User: The target is an RlpA-like double-psi beta-barrel domain-containing protein from Helotiales fungi, possibly just one domain of it, and the binder is a nanobody.

Target sequence: MTYYEAGLGACGLTNNGTTDKVVALPHVLMGPLSNTNPYCGKTITIKCPSTGKTTTATVVDKCMGCNDYAIDLSNAAFLDLDELAIGRTNATWWFN

Starting nanobody: QVQLQESGGGLVQAGSSLRLACAATGSILSYVPMGWYRQAPGKQRGMVAIIRDDGKLFYADSVKGRFTISRDNAKNTVYLQMNSLKPEDTATYYCHALFNIEEDGDIIVGGYWGQGTQVTVSS

Computed backbone of the complex, before any changes:
């Protein structure tokens, strides 16, 4: 997992990444649609194995630079799991 | 291992119907959105119909009123009933899904595409 500055996302919503627990999923998994994407509004649970912490986030965006199953979190969601200074760490996640 | 297998494609005349099936096999904990995309030669792959685990349905405008997606949870299968077929519906139809799966005692998500089934509609 990494983090990004949330704003206007592919789901057509604007989010404040400091307060909102939101996530961008890999574009290959979400498919080509934007505002009507069937994954928009789904919630996921994220586990950080190195810290043992978990959080939840709402899918609001596509991550065009994410490979495989890598996810891009708002600062609010990432900070539940690890420090921003780490930049990138491992995560597992699944739909609720 | 999770696999998606499409069936039900073929060559039909315009105005005819076909029913596509996509069967999922393997160690699946739960469904997430599952559905159908299509790609004609020289075009980008586009969404046709998707059914969410909560039953919410999504259709491309070009197929609304003609195609119906449905799901049989007992068989891990989604169906696409295609009525009033037009030559413009000619494409390779692909099944796609995200599933929650179990791997080494953990829950993870996996994304899967079928190999595709050809639908050809003659005038």
């Amino acid at each position: 997992m990494t983090y990004y500055e949330a704003g206007l996302g592919a789901c057509g919503l604007t989010n404040n990444g400091t307060t909102d627990k939101v996530v961008a999923l890999p574009h290959v998994l979400m498919g080509p649609l934007s505002n009507t994407n069937p994954y928009c509004g789904k919630t996921i649970t994220i586990k950080c194995p190195s810290t043992g912490k978990t959080t939840t986030a709402t899918v609001v965006d596509k991550c065009m630079g994410c490979n495989d199953y890598a996810i891009d979190l708002s600062n609010a969601a990432f900070l539940d799991l690890d420090e921003l200074a780490i930049g990138r760490t491992n995560a597992t996640w699944w739909f609720n | 291992q999770v696999q998606l297998q499409e069936s039900g494609g073929g060559l039909v005349q315009a105005g005819s119907s076909l029913r596509l099936a996509c069967a999922a096999t393997g160690s699946i904990l739960s469904y997430v959105p599952m559905g159908w995309y299509r790609q004609a030669p020289g075009k980008q792959r586009g969404m046709v119909a998707i059914i969410r685990d909560d039953g919410k349905l999504f259709y491309a405008d070009s197929v609304k009123g003609r195609f119906t997606i449905s799901r049989d949870n007992a068989k891990n299968t989604v169906y696409l009933q295609m009525n009033s077929l037009k030559p413009e519906d000619t494409a390779t139809y692909y099944c796609h899904a995200l599933f929650n799966i179990e791997e080494d005692g953990d829950i993870i998500v996996g994304g899967y595409w079928g190999q595709g089934t050809q639908v050809t509609v003659s005038s």

What is the site like?

Advisor: It includes the target's Leu29 in a helix, loop residues such as Pro38, Tyr39 and Tyr69, and strand residues Lys42, Lys47 and Thr92 to Phe95. Numbering is sequential along each chain, with no antibody scheme. All structures and outcomes here come from computer prediction, not experiment.

User: In the nanobody's CDR3, Gly110 only grazes target Tyr69. What does G110R do?

Advisor: The design ranks better than the start and becomes the running best. Arg110 rests against Tyr69, probably supplying side-chain surface that glycine lacks.

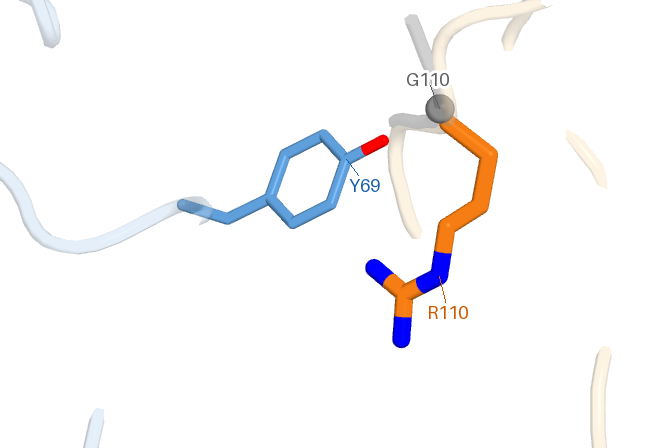
G110R beside Tyr69, with the old side chain gray, the new one orange and target residues blue. These views use one predicted model apiece and draw its polar contacts as dashes; only those that persist from model to model count as bonds in the text.

User: What about F58Y in CDR2, where phenylalanine lies against target Thr36 and Pro38?

Advisor: It ranks about level with the running best and is not kept. Tyrosine makes the same contacts, so its hydroxyl seems to add little.

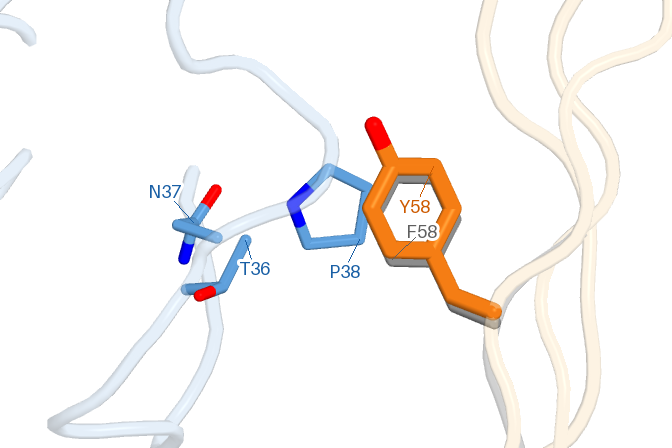
F58Y with target Thr36, Asn37 and Pro38.

User: Take R52Q with V109D. Arg52 touches target Pro38, hydrogen-bonds to the Cys40 backbone and sits near the like-charged Lys42. Val109 forms a backbone hydrogen bond with target Trp93 and contacts both it and Phe95.

Advisor: This is a far poorer predicted binder, with no reliable placement on the target. Burying a charge among aromatic rings could be costly, but so could losing the arginine's contacts.

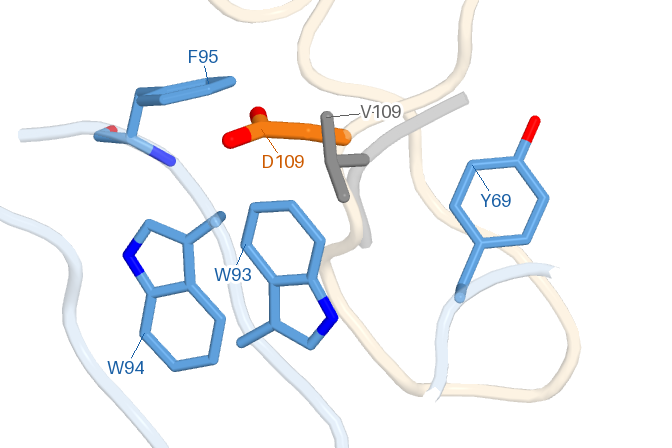
V109D overlaid on the earlier design's pose, with target Tyr69, Trp93, Trp94 and Phe95.

User: And I50L with I108L? These isoleucines touch target Pro38 and Thr92, respectively.

Advisor: The ranking hardly moves, so neither is kept. Leu50 still meets Pro38, Leu108 only brushes target Trp93 and Trp94, and binder Pro33 loses target Lys42. Similar hydrophobic side chains appear tolerable here.

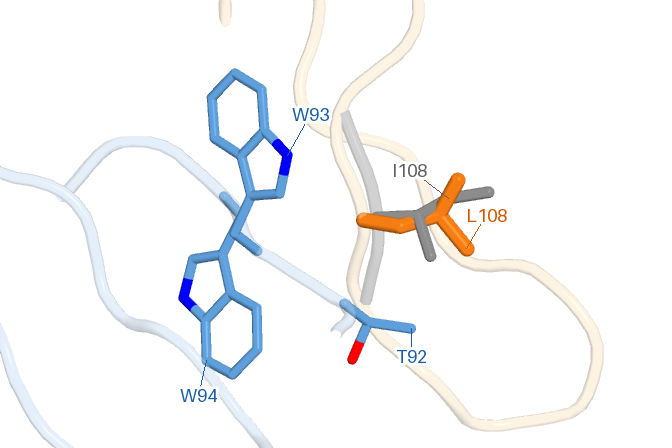
I108L with target Thr92, Trp93 and Trp94.

User: How does V32D with I107M fare? Val32 in CDR1 contacts target Phe95, and Ile107 contacts target Trp94.

Advisor: It ranks worse and is dropped. Met107 retains Trp94, while Asp32 leaves Phe95 for a salt bridge with target Lys42, which binder Pro33 no longer touches. The charge pair may not repay the lost hydrophobic contact, though neither mutation is tested alone.

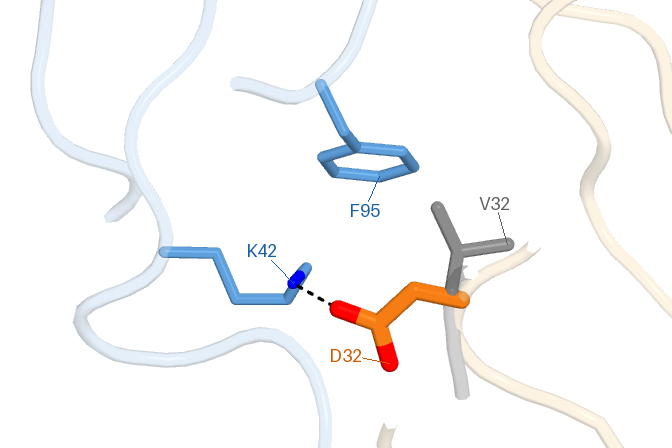
V32D with target Lys42 and Phe95.

User: Binder Pro33 sits against target Tyr39 and Lys42. What happens with P33T?

Advisor: The result is a better predicted binder and the new running best, carrying G110R and P33T. Thr33 both touches Tyr39 and hydrogen-bonds to it. A small side chain with a hydroxyl plausibly suits this spot beside a tyrosine.

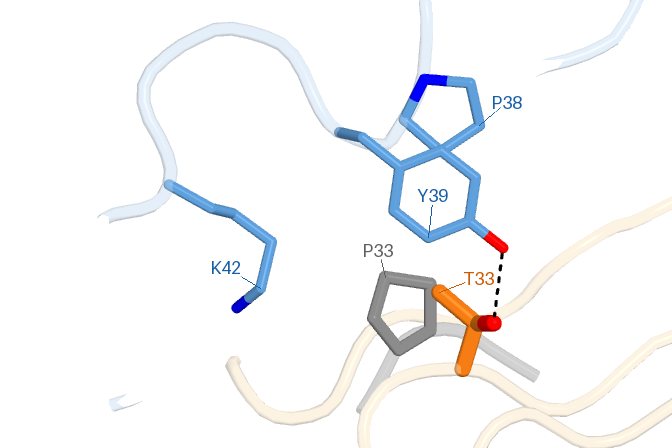
P33T with target Pro38, Tyr39 and Lys42.

User: Suppose D53N and F58Y come together. Asp53 forms a salt bridge with target Lys42, and Phe58 still meets target Thr36 and Pro38.

Advisor: That design ranks worse, so the running best stands. Asn53 offers Lys42 a neutral hydrogen bond, and Tyr58 retains only Pro38. The lost charge pairing is a plausible cause, but both positions change.

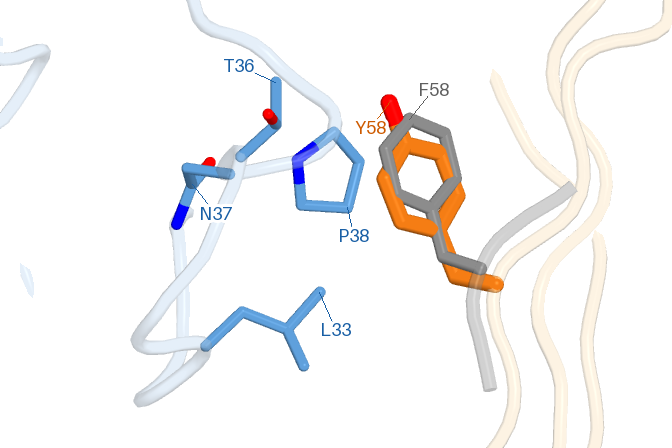
F58Y with target Leu33, Thr36, Asn37 and Pro38.

User: What if F58Y alone alters that same ring in the running best?

Advisor: It ranks about the same and is set aside. Tyr58 again keeps only target Pro38, which points to D53N as the cause of the previous drop.

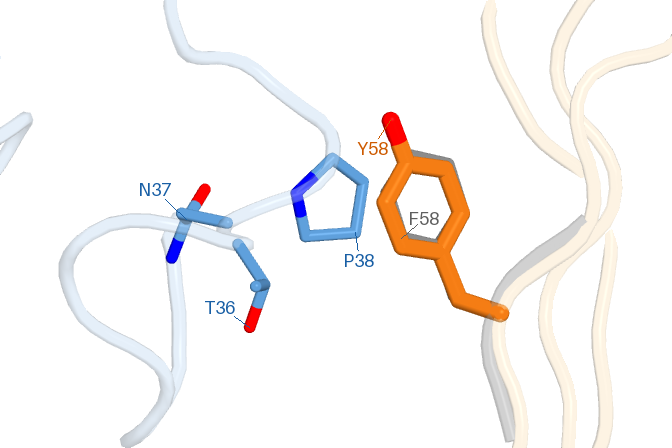
F58Y with target Thr36, Asn37 and Pro38.

User: How about L98V with G111L in CDR3? Leu98 contacts target Leu29, Tyr39 and Phe95, and Gly111 hydrogen-bonds through its backbone to target Tyr69.

Advisor: The pair ranks better, and both join the running best. Val98 keeps Tyr39 and Phe95, while Leu111 preserves the backbone bond and adds side-chain contact with Tyr69. Binder Val32 gains Tyr39, binder Met47 gains target Pro32, and binder Arg52 loses contact with target Lys42. A closer hydrophobic fit may explain it, but neither mutation can claim the credit alone.

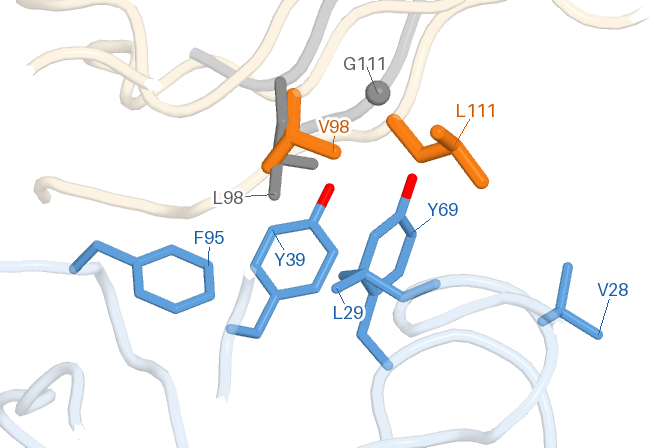
L98V and G111L with target Val28, Leu29, Tyr39, Tyr69 and Phe95.

User: Val98 now lies against target Tyr39 and Phe95. What comes of V98S?

Advisor: It ranks far worse and is discarded. Ser98 hydrogen-bonds to Tyr39 but loses Phe95. Binder Val32 and Met47 give up their new contacts, although Arg52 gains some. This aromatic patch seems to need a hydrophobic partner, such as leucine or valine.

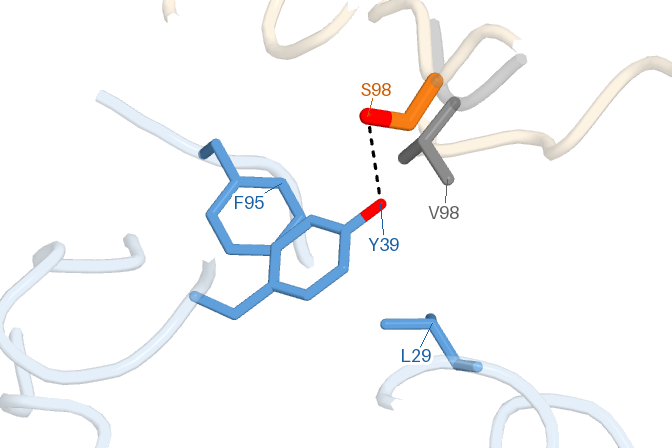
V98S with target Leu29, Tyr39 and Phe95.

User: Consider T33V with N100W. Thr33 hydrogen-bonds to target Tyr39, and Asn100 to the backbone of target Phe95.

Advisor: Together they give a far poorer predicted binder, with no dependable binding arrangement. Valine lacks the hydroxyl, and tryptophan puts a bulky ring in place of a small amide. Either or both could be responsible.

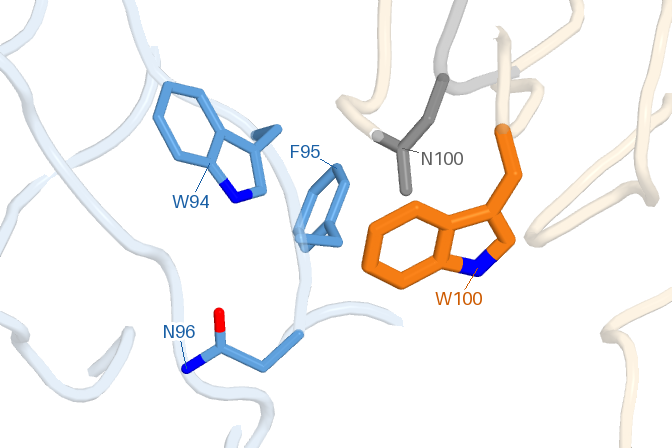
N100W with target Trp94, Phe95 and Asn96.

User: And V109I, where valine bonds to the target's Trp93 backbone and touches Trp93 and Phe95?

Advisor: It ranks worse than the running best. Ile109 keeps all of that and also reaches target Tyr69, while binder Met47 loses target Pro32. The local contacts do not explain the drop, though the extra bulk may shift the nanobody.

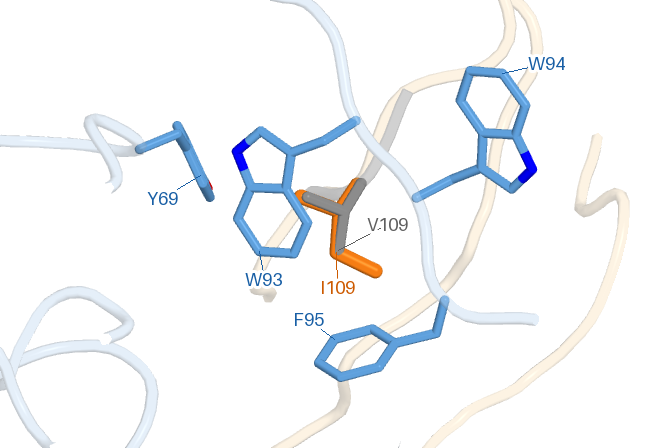
V109I with target Tyr69, Trp93, Trp94 and Phe95.

User: What does I50P with D53N do? Ile50 meets target Pro38, and Asp53 pairs with target Lys42.

Advisor: It makes a poorer predicted binder and is not kept. Pro50 still touches Pro38, now joined by binder Arg52, but the salt bridge again becomes a hydrogen bond. Binder Val32 loses target Tyr39, and Met47 loses target Pro32. This fits a need for negative charge at position 53, though proline may contribute.

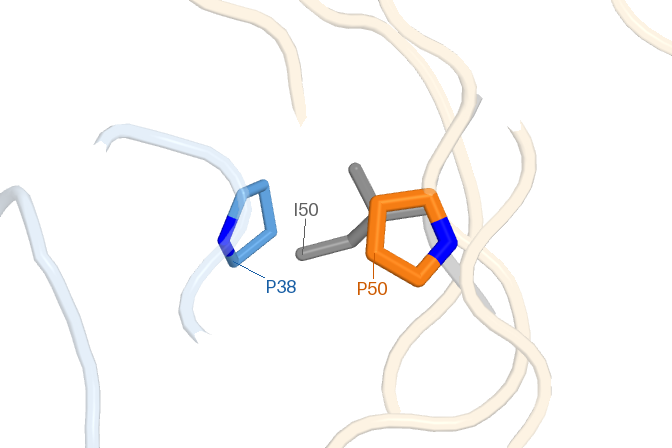
I50P with target Pro38.

User: Ile107 leans on target Trp94. How does I107P compare?

Advisor: The ranking is essentially unchanged, and isoleucine stays. Pro107 also contacts Trp94, suggesting that the ring accepts different nonpolar shapes.

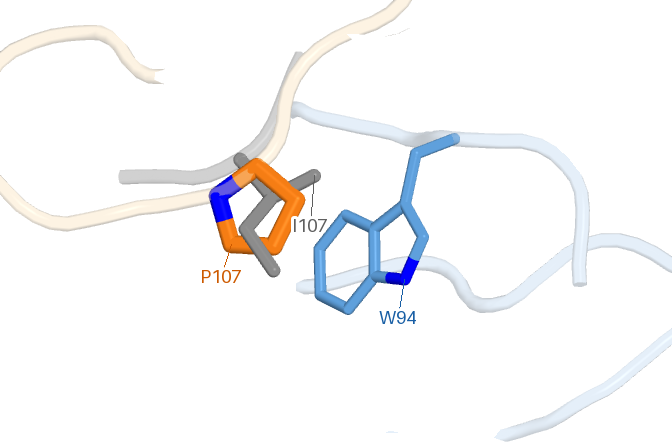
I107P with target Trp94.

User: Asp106 has a salt bridge to target Lys47. What about D106A?

Advisor: It ranks on a par with the running best and is not adopted. Ala106 has no consistent target contact, so this bridge apparently contributes little.

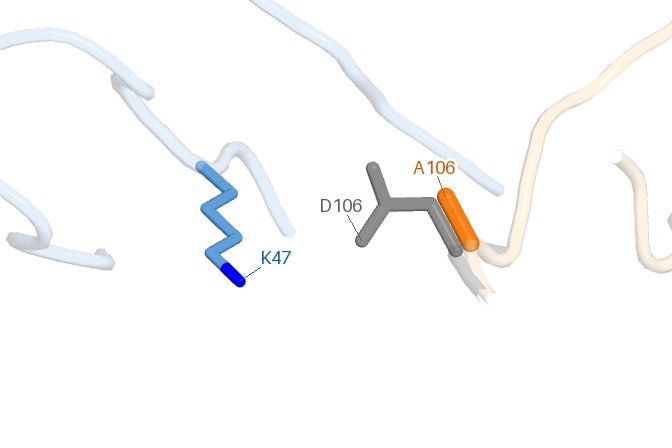
D106A with target Lys47.

User: What does T33F do, given threonine's contact and hydrogen bond with target Tyr39?

Advisor: The design ranks far worse. Phe33 touches target Pro38 and Tyr39 without the hydrogen bond. Binder Arg52 and Val109 gain contacts, but Val32 loses target Tyr39 and Lys42, and Met47 loses target Pro32. The ring may be too large for a space that accommodates proline or threonine.

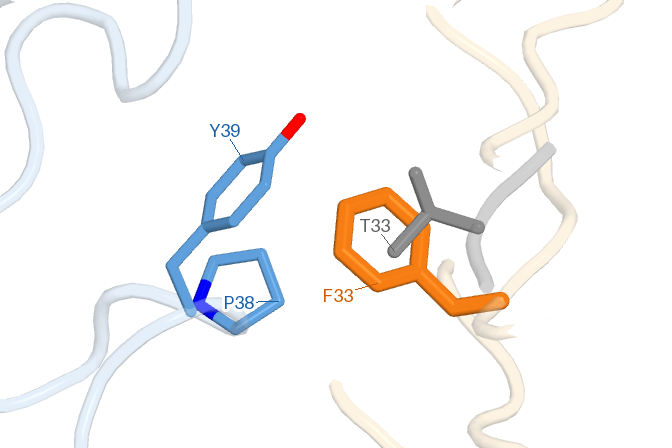
T33F with target Pro38 and Tyr39.

User: And T33R, replacing the same threonine beside target Tyr39?

Advisor: It is a far poorer predicted binder, and its position on the target is uncertain. Arginine can donate hydrogen bonds, but its length and charge probably suit this spot badly. Thr33 stays.

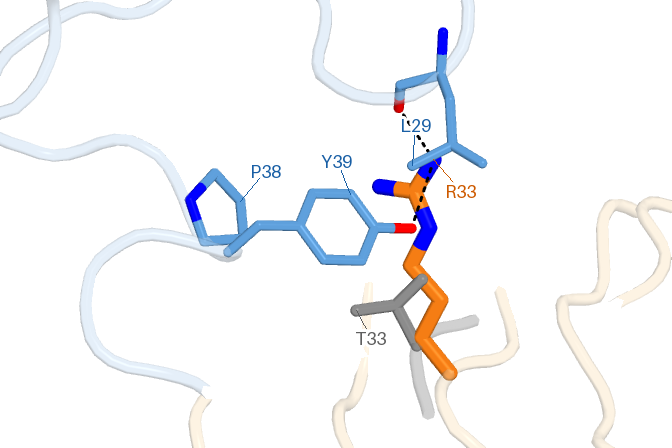
T33R with target Leu29, Pro38 and Tyr39.

User: How about D106L with I107L, where aspartate pairs with target Lys47 and isoleucine touches target Trp94?

Advisor: The design ranks much the same, leaving the running best in place. Leu106 just skims target Thr92, Leu107 keeps Trp94, and binder Met47 loses target Pro32. This part of CDR3 again looks tolerant.

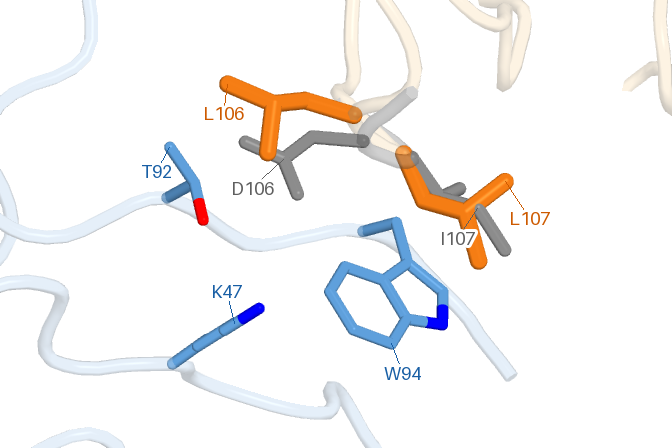
D106L and I107L with target Lys47, Thr92 and Trp94.

User: Which design is best overall?

Advisor: The one carrying P33T, L98V, G110R and G111L. It ranks far better than the start, and its predicted interface is moderately confident.

Final nanobody: QVQLQESGGGLVQAGSSLRLACAATGSILSYVTMGWYRQAPGKQRGMVAIIRDDGKLFYADSVKGRFTISRDNAKNTVYLQMNSLKPEDTATYYCHAVFNIEEDGDIIVRLYWGQGTQVTVSS

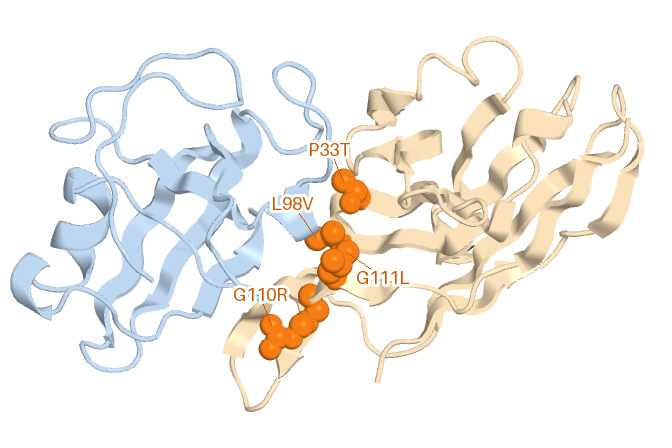
The final complex, with the target pale blue, the binder pale orange and side chains that differ from the start as orange spheres.

User: What does this target want from a binder?

Advisor: The predictions favor close contact with its aromatic residues. Target Tyr39 suits a small hydrogen-bonding threonine at binder position 33. Target Tyr39 and Phe95 suit hydrophobic side chains at 98 and probably 32. Valine is preferred at 109, which pairs with the target's Trp93 backbone. Target Tyr69 favors arginine over glycine at 110 and also contacts leucine at 111, a mutation tested only alongside L98V. Aspartate at 53 appears valuable opposite target Lys42, whereas the salt bridge from 106 seems dispensable. Position 58 accepts phenylalanine or tyrosine, and 107 accepts several nonpolar shapes.

The predictions argue against large side chains at 33, serine at 98, isoleucine at 109 and removing the charge at 53. Aspartate at 32 or 109, and replacing Arg52 or Asn100, also call for caution, though those mutations appear only in pairs.